Researcher: The surface our nanobody covers is a mostly helical patch, edged by loops, on a putative pterin-4-alpha-carbinolamine dehydratase from Amycolatopsis.

The target sequence is: MPEALTDTDITRALGGLADWQGDAHRLSRTVRIPVQAHGSLIGRVQRDAAELSDHAQFERRAGELTFTVTTGCPGTVTGPDLWLAERIEAAIADLT

The starting binder is: EVQLVESGGGLVQAGGSLRLSCVASGIIDSVPHLAWYRQPPGNERDWVATIGFERAMEADSVKGRFTVSRDNAKNTLYLQMNSLEPEDTATYYCWDTTRKIWGQGTLVTVSS

A model of the two together, with the target as the first chain:
Amino acid sequence: MPEALTDTDITRALGGLADWQGDAHRLSRTVRIPVQAHGSLIGRVQRDAAELSDHAQFERRAGELTFTVTTGCPGTVTGPDLWLAERIEAAIADLT
Amino acid sequence: EVQLVESGGGLVQAGGSLRLSCVASGIIDSVPHLAWYRQPPGNERDWVATIGFERAMEADSVKGRFTVSRDNAKNTLYLQMNSLEPEDTATYYCWDTTRKIWGQGTLVTVSS
């Protein structure tokens, strides 16, 4: 298992990821984005995750995407998960 | 009202080095993650390097050649680029995830 983060680590990280929610078990981010752009954003996030040897879960709804980062079962948030969250924010900024 | 301004780009021959700077108009000592991205001509913006409070990570394509650092007292993010290759030609941007802002970019051109 990659390094699991403490609740204090998560609170500090969320201070810099204002649109993310969660705890030491998982972090999630919901973005309003047109349905026709869902594929592009998901594709970019999947490529970013692969480079980090990680992955994000996603859920599509009309006009929204929700990304969830966590590792293992039961899930815990790791350092790579935080790097991926940063990459997701940059992807959102580029594609929206 | 914070802005990011990159500088240090230019024309350099392959094998050369450049040091990019990104000066923030606001305090960065509490910003967990600052990053460099680059956009090659006609392509999407690609990740280059990220620096947190304790750790840095560079993309595989630049690992060992590029080093990211930050000087919080000067509100500045740096990218040291060594052993430059023509494929490194791009506009380089800094990125602040907390404030969700991009800099204006600085052009790096590497000639063979």

Modeller: Every structure and binding outcome here is computed, not measured. Numbering runs sequentially along each chain, without an antibody scheme. Mutations are always in the binder, and each mutant is compared with the current lead, initially the starting design.

Researcher: Is the mutant with Pro32 to Asp and Gly52 to Asp going to bind worse?

Modeller: Yes, it is predicted to be worse. Pro32 in CDR1 has no stable contact, and Gly52 in CDR2 grazes the target's Trp83. The mutant cannot be placed reliably, but a carboxylate may be unwelcome beside that aromatic ring.

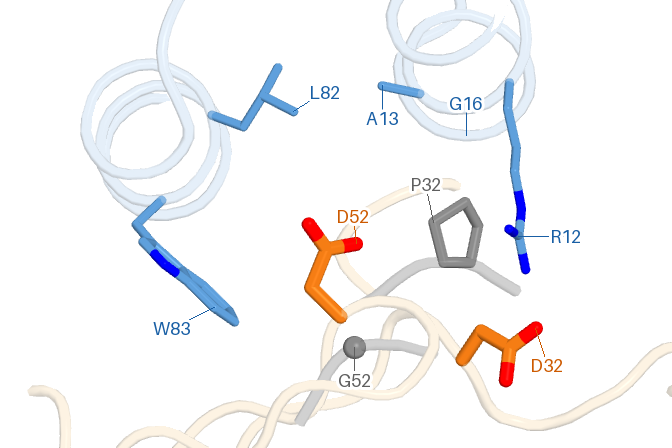
Gly52 to Asp and Pro32 to Asp, overlaid on the lead's pose near target Ala13 and Trp83, with old side chains gray, new ones orange and target residues blue. Each close-up shows one of several predicted models, with close polar atoms joined by dashes; a bond that most other predictions lack is treated as absent in the text.

Researcher: Would Arg55 to Tyr make the binder better?

Modeller: Probably not; it looks worse in the prediction. Arg55 in CDR2 rests against the target's Trp83. Tyrosine is stiffer and uncharged, but its placement is uncertain, so contacts don't explain the loss.

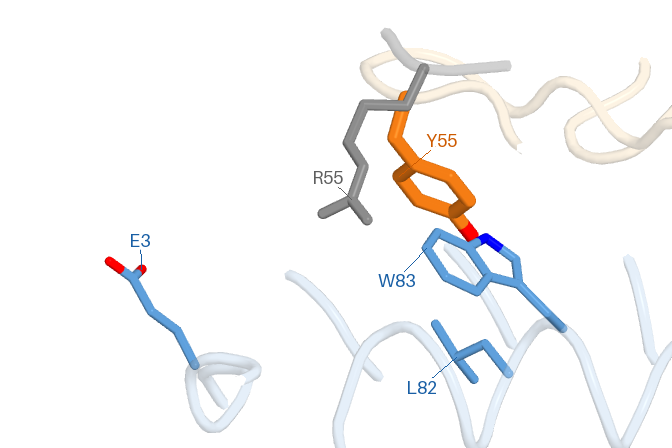
Arg55 to Tyr near target Glu3, Leu82 and Trp83.

Researcher: What is the net effect of Thr50 to Leu with Thr97 to Tyr?

Modeller: A large net loss in predicted binding. Thr50 in CDR2 only brushes the target's Glu86, while Thr97 in CDR3 hydrogen-bonds to it and lies against target Glu89. No dependable complex emerges; the two larger side chains may crowd this helix.

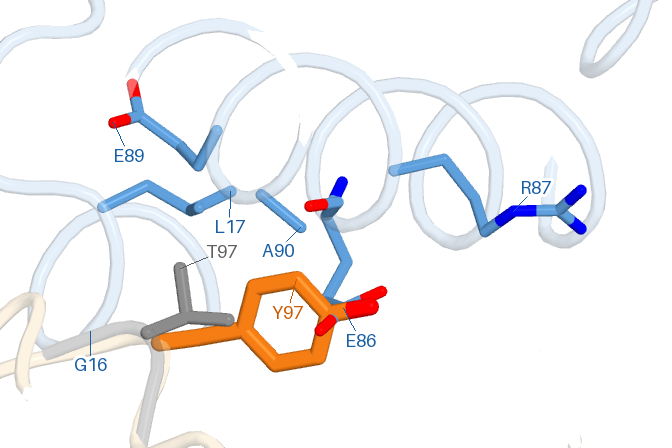
Thr97 to Tyr, overlaid on the lead's pose near target Glu86 and Glu89.

Researcher: Does Ser30 to Gly with Thr97 to Val leave binding intact?

Modeller: No, it impairs modelled binding, and the docking becomes uncertain. Ser30 in CDR1 has no lasting contact. Valine keeps threonine's shape but lacks the hydroxyl that bonds to target Glu86, a plausible cost, though glycine could also loosen CDR1.

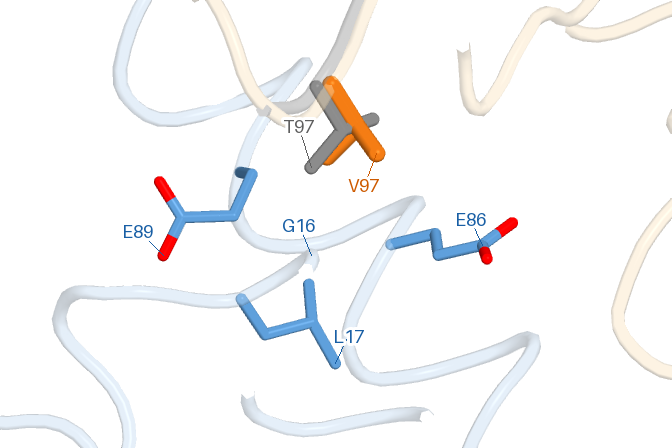
Thr97 to Val near target Leu17, Glu86 and Glu89.

Researcher: Would Pro32 to Asp, Phe53 to Ile and Thr98 to Gly be expected to raise or lower binding?

Modeller: Lower it, most likely. Phe53 in CDR2 skims the target's Arg12, and Thr98 in CDR3 covers its Gly16. Smaller side chains could give up that coverage, but with three mutations and no trustworthy placement, the cause stays open.

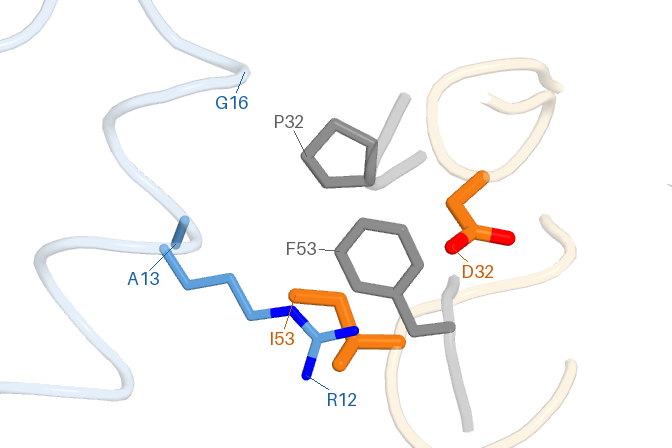
Phe53 to Ile and Pro32 to Asp, overlaid on the lead's pose near target Arg12, Ala13 and Gly16.

Researcher: What happens to affinity with Phe53 to Thr and Thr97 to Asn?

Modeller: Predicted affinity falls sharply, leaving no clear binding geometry. The ring near target Arg12 goes, and asparagine, although polar, may not fit against target Glu86 and Glu89 as threonine does.

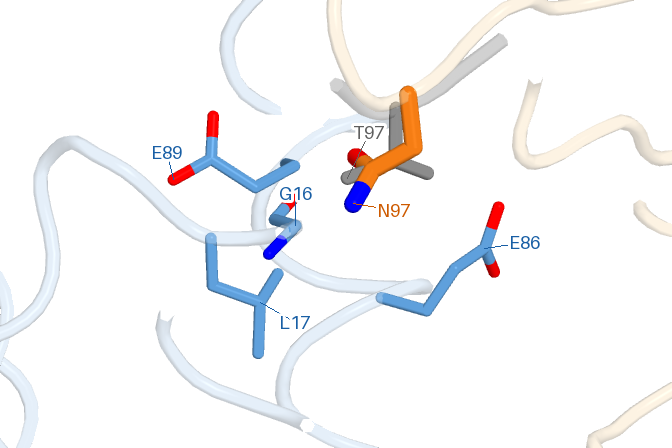
Thr97 to Asn, overlaid on the lead's pose near target Glu86 and Glu89.

Researcher: Is the mutant with Phe53 to Leu, Arg55 to Thr and Trp95 to Ala going to bind worse?

Modeller: Yes, it is expected to. Trp95 in CDR3 spreads over the target's Glu89, Ala90 and Ala93, which alanine could hardly cover. The CDR2 mutations also shrink side chains near target Arg12 and Trp83. The new contacts are unresolved, so any of these could contribute.

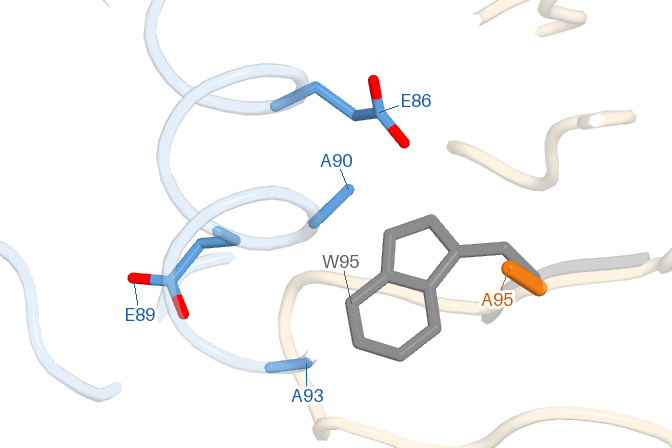
Trp95 to Ala, overlaid on the lead's pose near target Glu89, Ala90 and Ala93.

Researcher: Would His33 to Tyr with Arg55 to Phe make the binder better?

Modeller: Probably not; it looks far worse in the prediction. His33 in CDR1 just reaches target Glu86, and Arg55 leans on target Trp83. The two new rings may be hard to accommodate, though there is no reliable complex to confirm that.

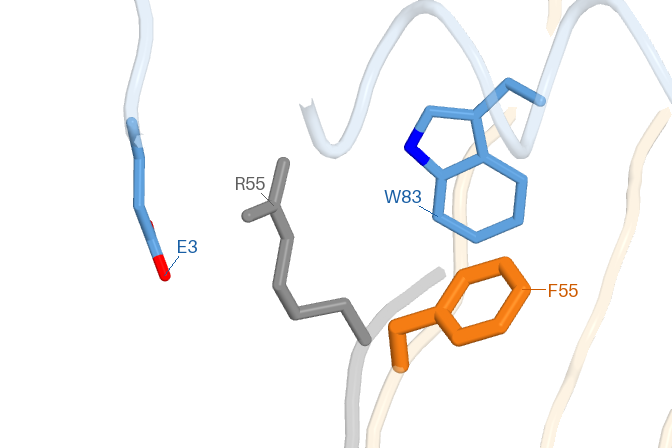
Arg55 to Phe, overlaid on the lead's pose near target Glu3 and Trp83.

Researcher: What is the net effect of Met57 to Val with Thr98 to Tyr?

Modeller: A large computed loss in binding, with no settled placement. Met57 in CDR2 touches both Leu52 and Trp83 of the target. Valine may be too short for that span, and tyrosine too bulky against target Gly16. The starting design remains the current lead.

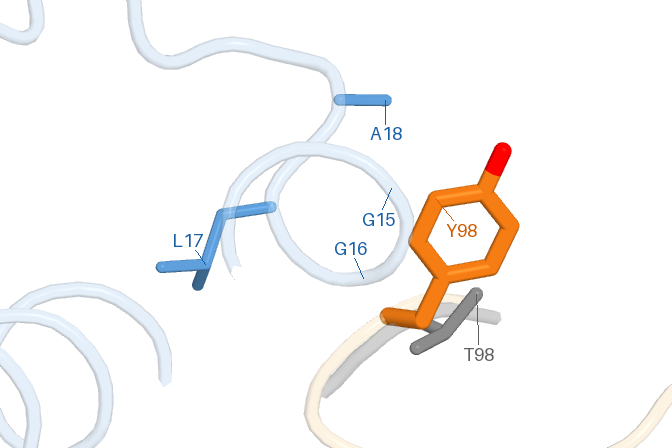
Thr98 to Tyr, overlaid on the lead's pose near target Gly15, Gly16 and Leu17.

Researcher: Do His33 to Phe, Gly52 to Ser and Glu54 to Tyr leave binding intact?

Modeller: Yes, and they improve it in the prediction. All three original residues make only glancing contact. Now Phe33 nestles among the target's Ala13, Leu17, Leu82, Trp83 and Glu86, while Tyr54 in CDR2 meets its Leu5 and Trp83. Ser52 still only grazes that tryptophan, and the binder's Phe53 gains contact with target Asp9. Added nonpolar packing may help, but no mutation can be singled out. All three carry forward.

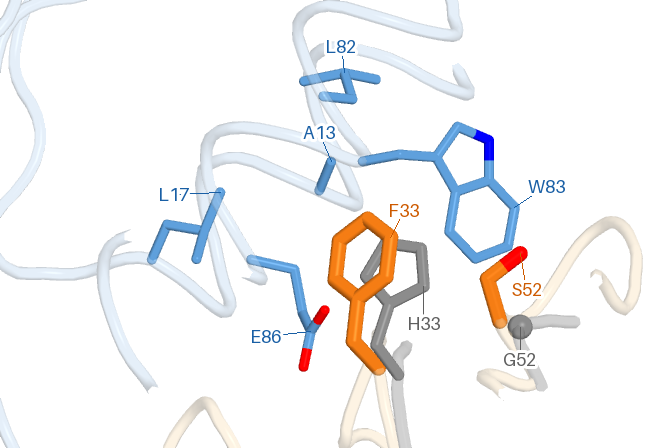
His33 to Phe and Gly52 to Ser near target Ala13, Leu17, Leu82, Trp83 and Glu86.

Researcher: Relative to this new lead, would Ser52 to Asp be expected to raise or lower binding?

Modeller: Lower it, most likely by a lot. Ser52 sits at the edge of target Trp83, and with aspartate the binder finds no convincing position. Both mutants carrying Asp52 lose ground, suggesting that this spot cannot accommodate a negative charge.

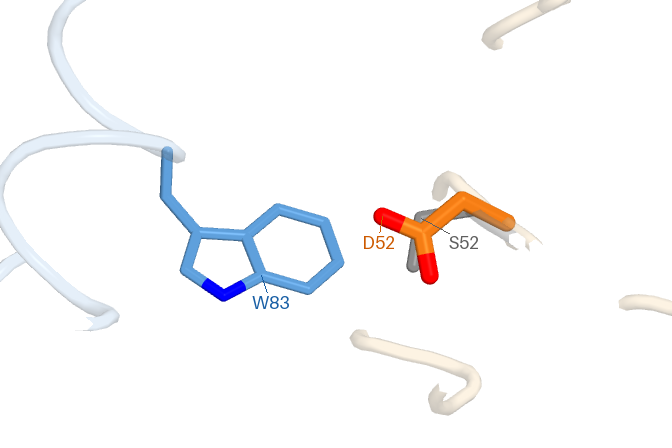
Ser52 to Asp, overlaid on the lead's pose beside target Trp83.

Researcher: What happens to affinity when Tyr54 to Glu is introduced?

Modeller: Predicted affinity rises. The restored glutamate trades packing against the target's Leu5 and Trp83 for a salt bridge with its Arg12, despite the like charge of its Asp9 nearby. The binder's Thr50 gains a hydrogen bond to target Glu86, while binder Trp47 and Phe53 lose some packing. The polar gains seem to outweigh those costs, and this becomes the current lead.

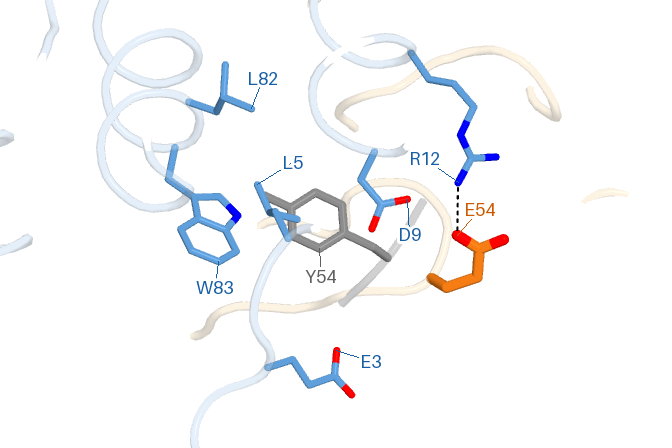
Tyr54 to Glu near target Leu5, Asp9, Arg12 and Trp83.

Researcher: Is the mutant with Arg55 to Met and Met57 to Asp going to bind worse?

Modeller: Yes, far worse by prediction. Arg55 has no persistent contact in this lead, whereas Met57 still lies against the target's Leu52 and Trp83. Putting a charge on that hydrophobic patch is the likelier cost, but it isn't isolated, and the mutant's orientation is uncertain.

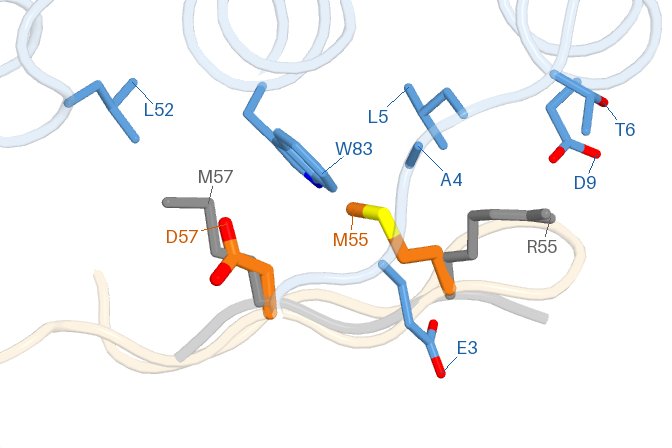
Arg55 to Met and Met57 to Asp, overlaid on the lead's pose near target Asp9, Leu52 and Trp83.

Researcher: Would Phe33 to His with Arg55 to Tyr make the binder better?

Modeller: Probably, yes, by a large predicted margin. His33 gives up phenylalanine's contacts with the target's Leu82, Trp83 and Glu86, but hydrogen-bonds to the backbone of target Ala13 and touches its Gly16 and Leu17. Tyr55 settles against target Met1 and Trp83, where arginine had no regular partner.

The binder's Trp47 and Phe53 gain packing, while its Tyr37 and Thr50 lose hydrogen bonds to target Glu86. Both mutations carry forward. Since Arg55 to Tyr hurts the starting design, its value apparently depends on its neighbours.

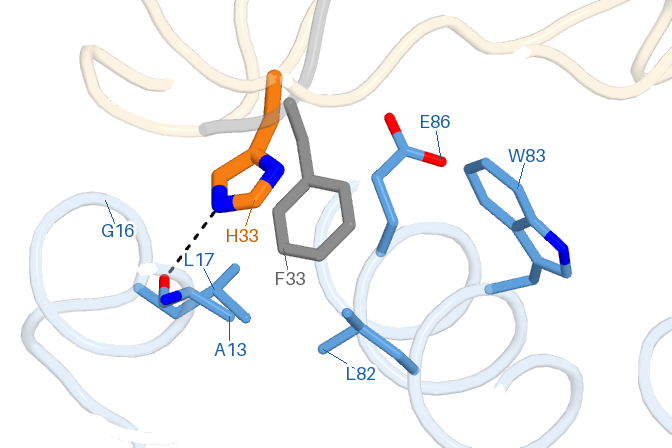
Phe33 to His near target Ala13, Gly16 and Leu17.

Researcher: What is the net effect of Ser52 to Gly, Tyr55 to Trp and Lys100 to His?

Modeller: A large net loss in expected binding. In the current lead, Ser52 and Tyr55 both press against target Trp83. Lys100 in CDR3 forms salt bridges with the target's Asp19 and Glu89, though close to its Arg29. The mutant has no credible docking, but it probably disturbs the fit around Trp83, and a shorter, mostly neutral histidine is unlikely to keep those bridges.

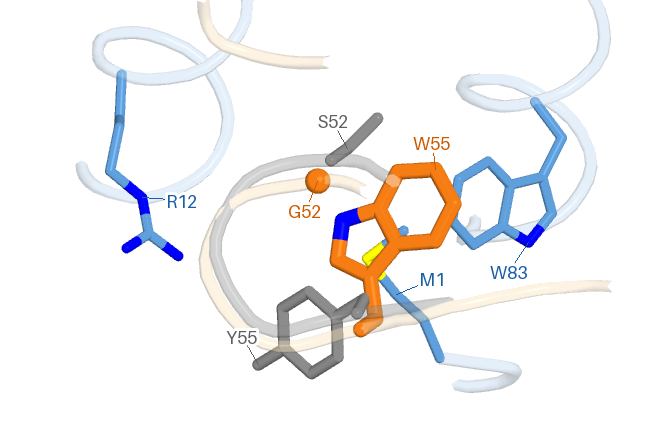
Tyr55 to Trp and Ser52 to Gly, overlaid on the lead's pose near target Met1, Arg12 and Trp83.

Researcher: Do Ala56 to Val, Met57 to Trp and Thr98 to Ser leave binding intact?

Modeller: No, they severely impair predicted binding. Each position keeps its partners: Val56 in CDR2 brushes target Trp83, Trp57 meets target Leu52 and Trp83, and Ser98 hydrogen-bonds to the backbone of target Gly16. However, the binder's Ser52 and Tyr55 lose their packing against Trp83, and Tyr55 leaves target Met1 for target Asp9. Extra bulk in CDR2 may displace these neighbours.

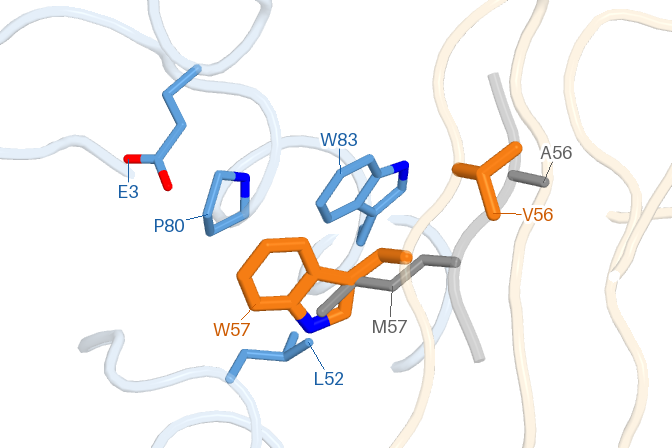
Met57 to Trp and Ala56 to Val near target Leu52, Pro80 and Trp83.

Researcher: Which design is best overall?

Modeller: The current lead, with His33, Ser52, Glu54 and Tyr55: EVQLVESGGGLVQAGGSLRLSCVASGIIDSVPHLAWYRQPPGNERDWVATISFEYAMEADSVKGRFTVSRDNAKNTLYLQMNSLEPEDTATYYCWDTTRKIWGQGTLVTVSS

It has a confidently modelled interface and is predicted to bind far better than the start, yet differs only by Gly52 to Ser and Arg55 to Tyr. Tyr55 without Ser52 ranks below the start, so serine matters in this pairing, perhaps by shaping CDR2 around target Trp83.

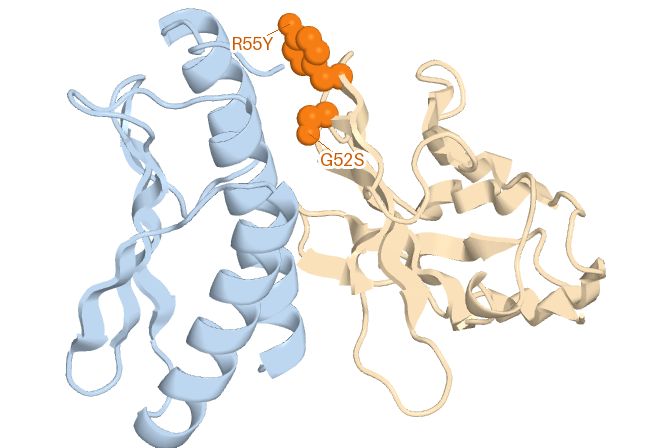
The whole final complex, with the target pale blue, the binder pale orange, and the side chains from Gly52 to Ser and Arg55 to Tyr as orange spheres.

Researcher: What does this target want from a binder?

Modeller: The predictions favor surrounding the target's Trp83 with a small, neutral Ser52, an aromatic Tyr55 paired with it, and a flexible, nonpolar Met57. On the same target helix, the binder's Trp95 and framework Tyr37 and Trp102 lay broad rings around Ala90.

They also favor hydrogen bonds from the binder's His33 and Thr98 to the target backbone, and complementary charges: binder Glu54 with target Arg12, Lys100 with target Asp19 and Glu89, and framework Glu44 and Arg45 with target Arg47 and Asp94, respectively.

They disfavor aspartate at binder position 52. Less certainly, because those mutations come in groups, they argue against replacing the binder's Thr97 or Met57, shrinking its Trp95, or adding bulk that pulls CDR2 away from the target's Trp83.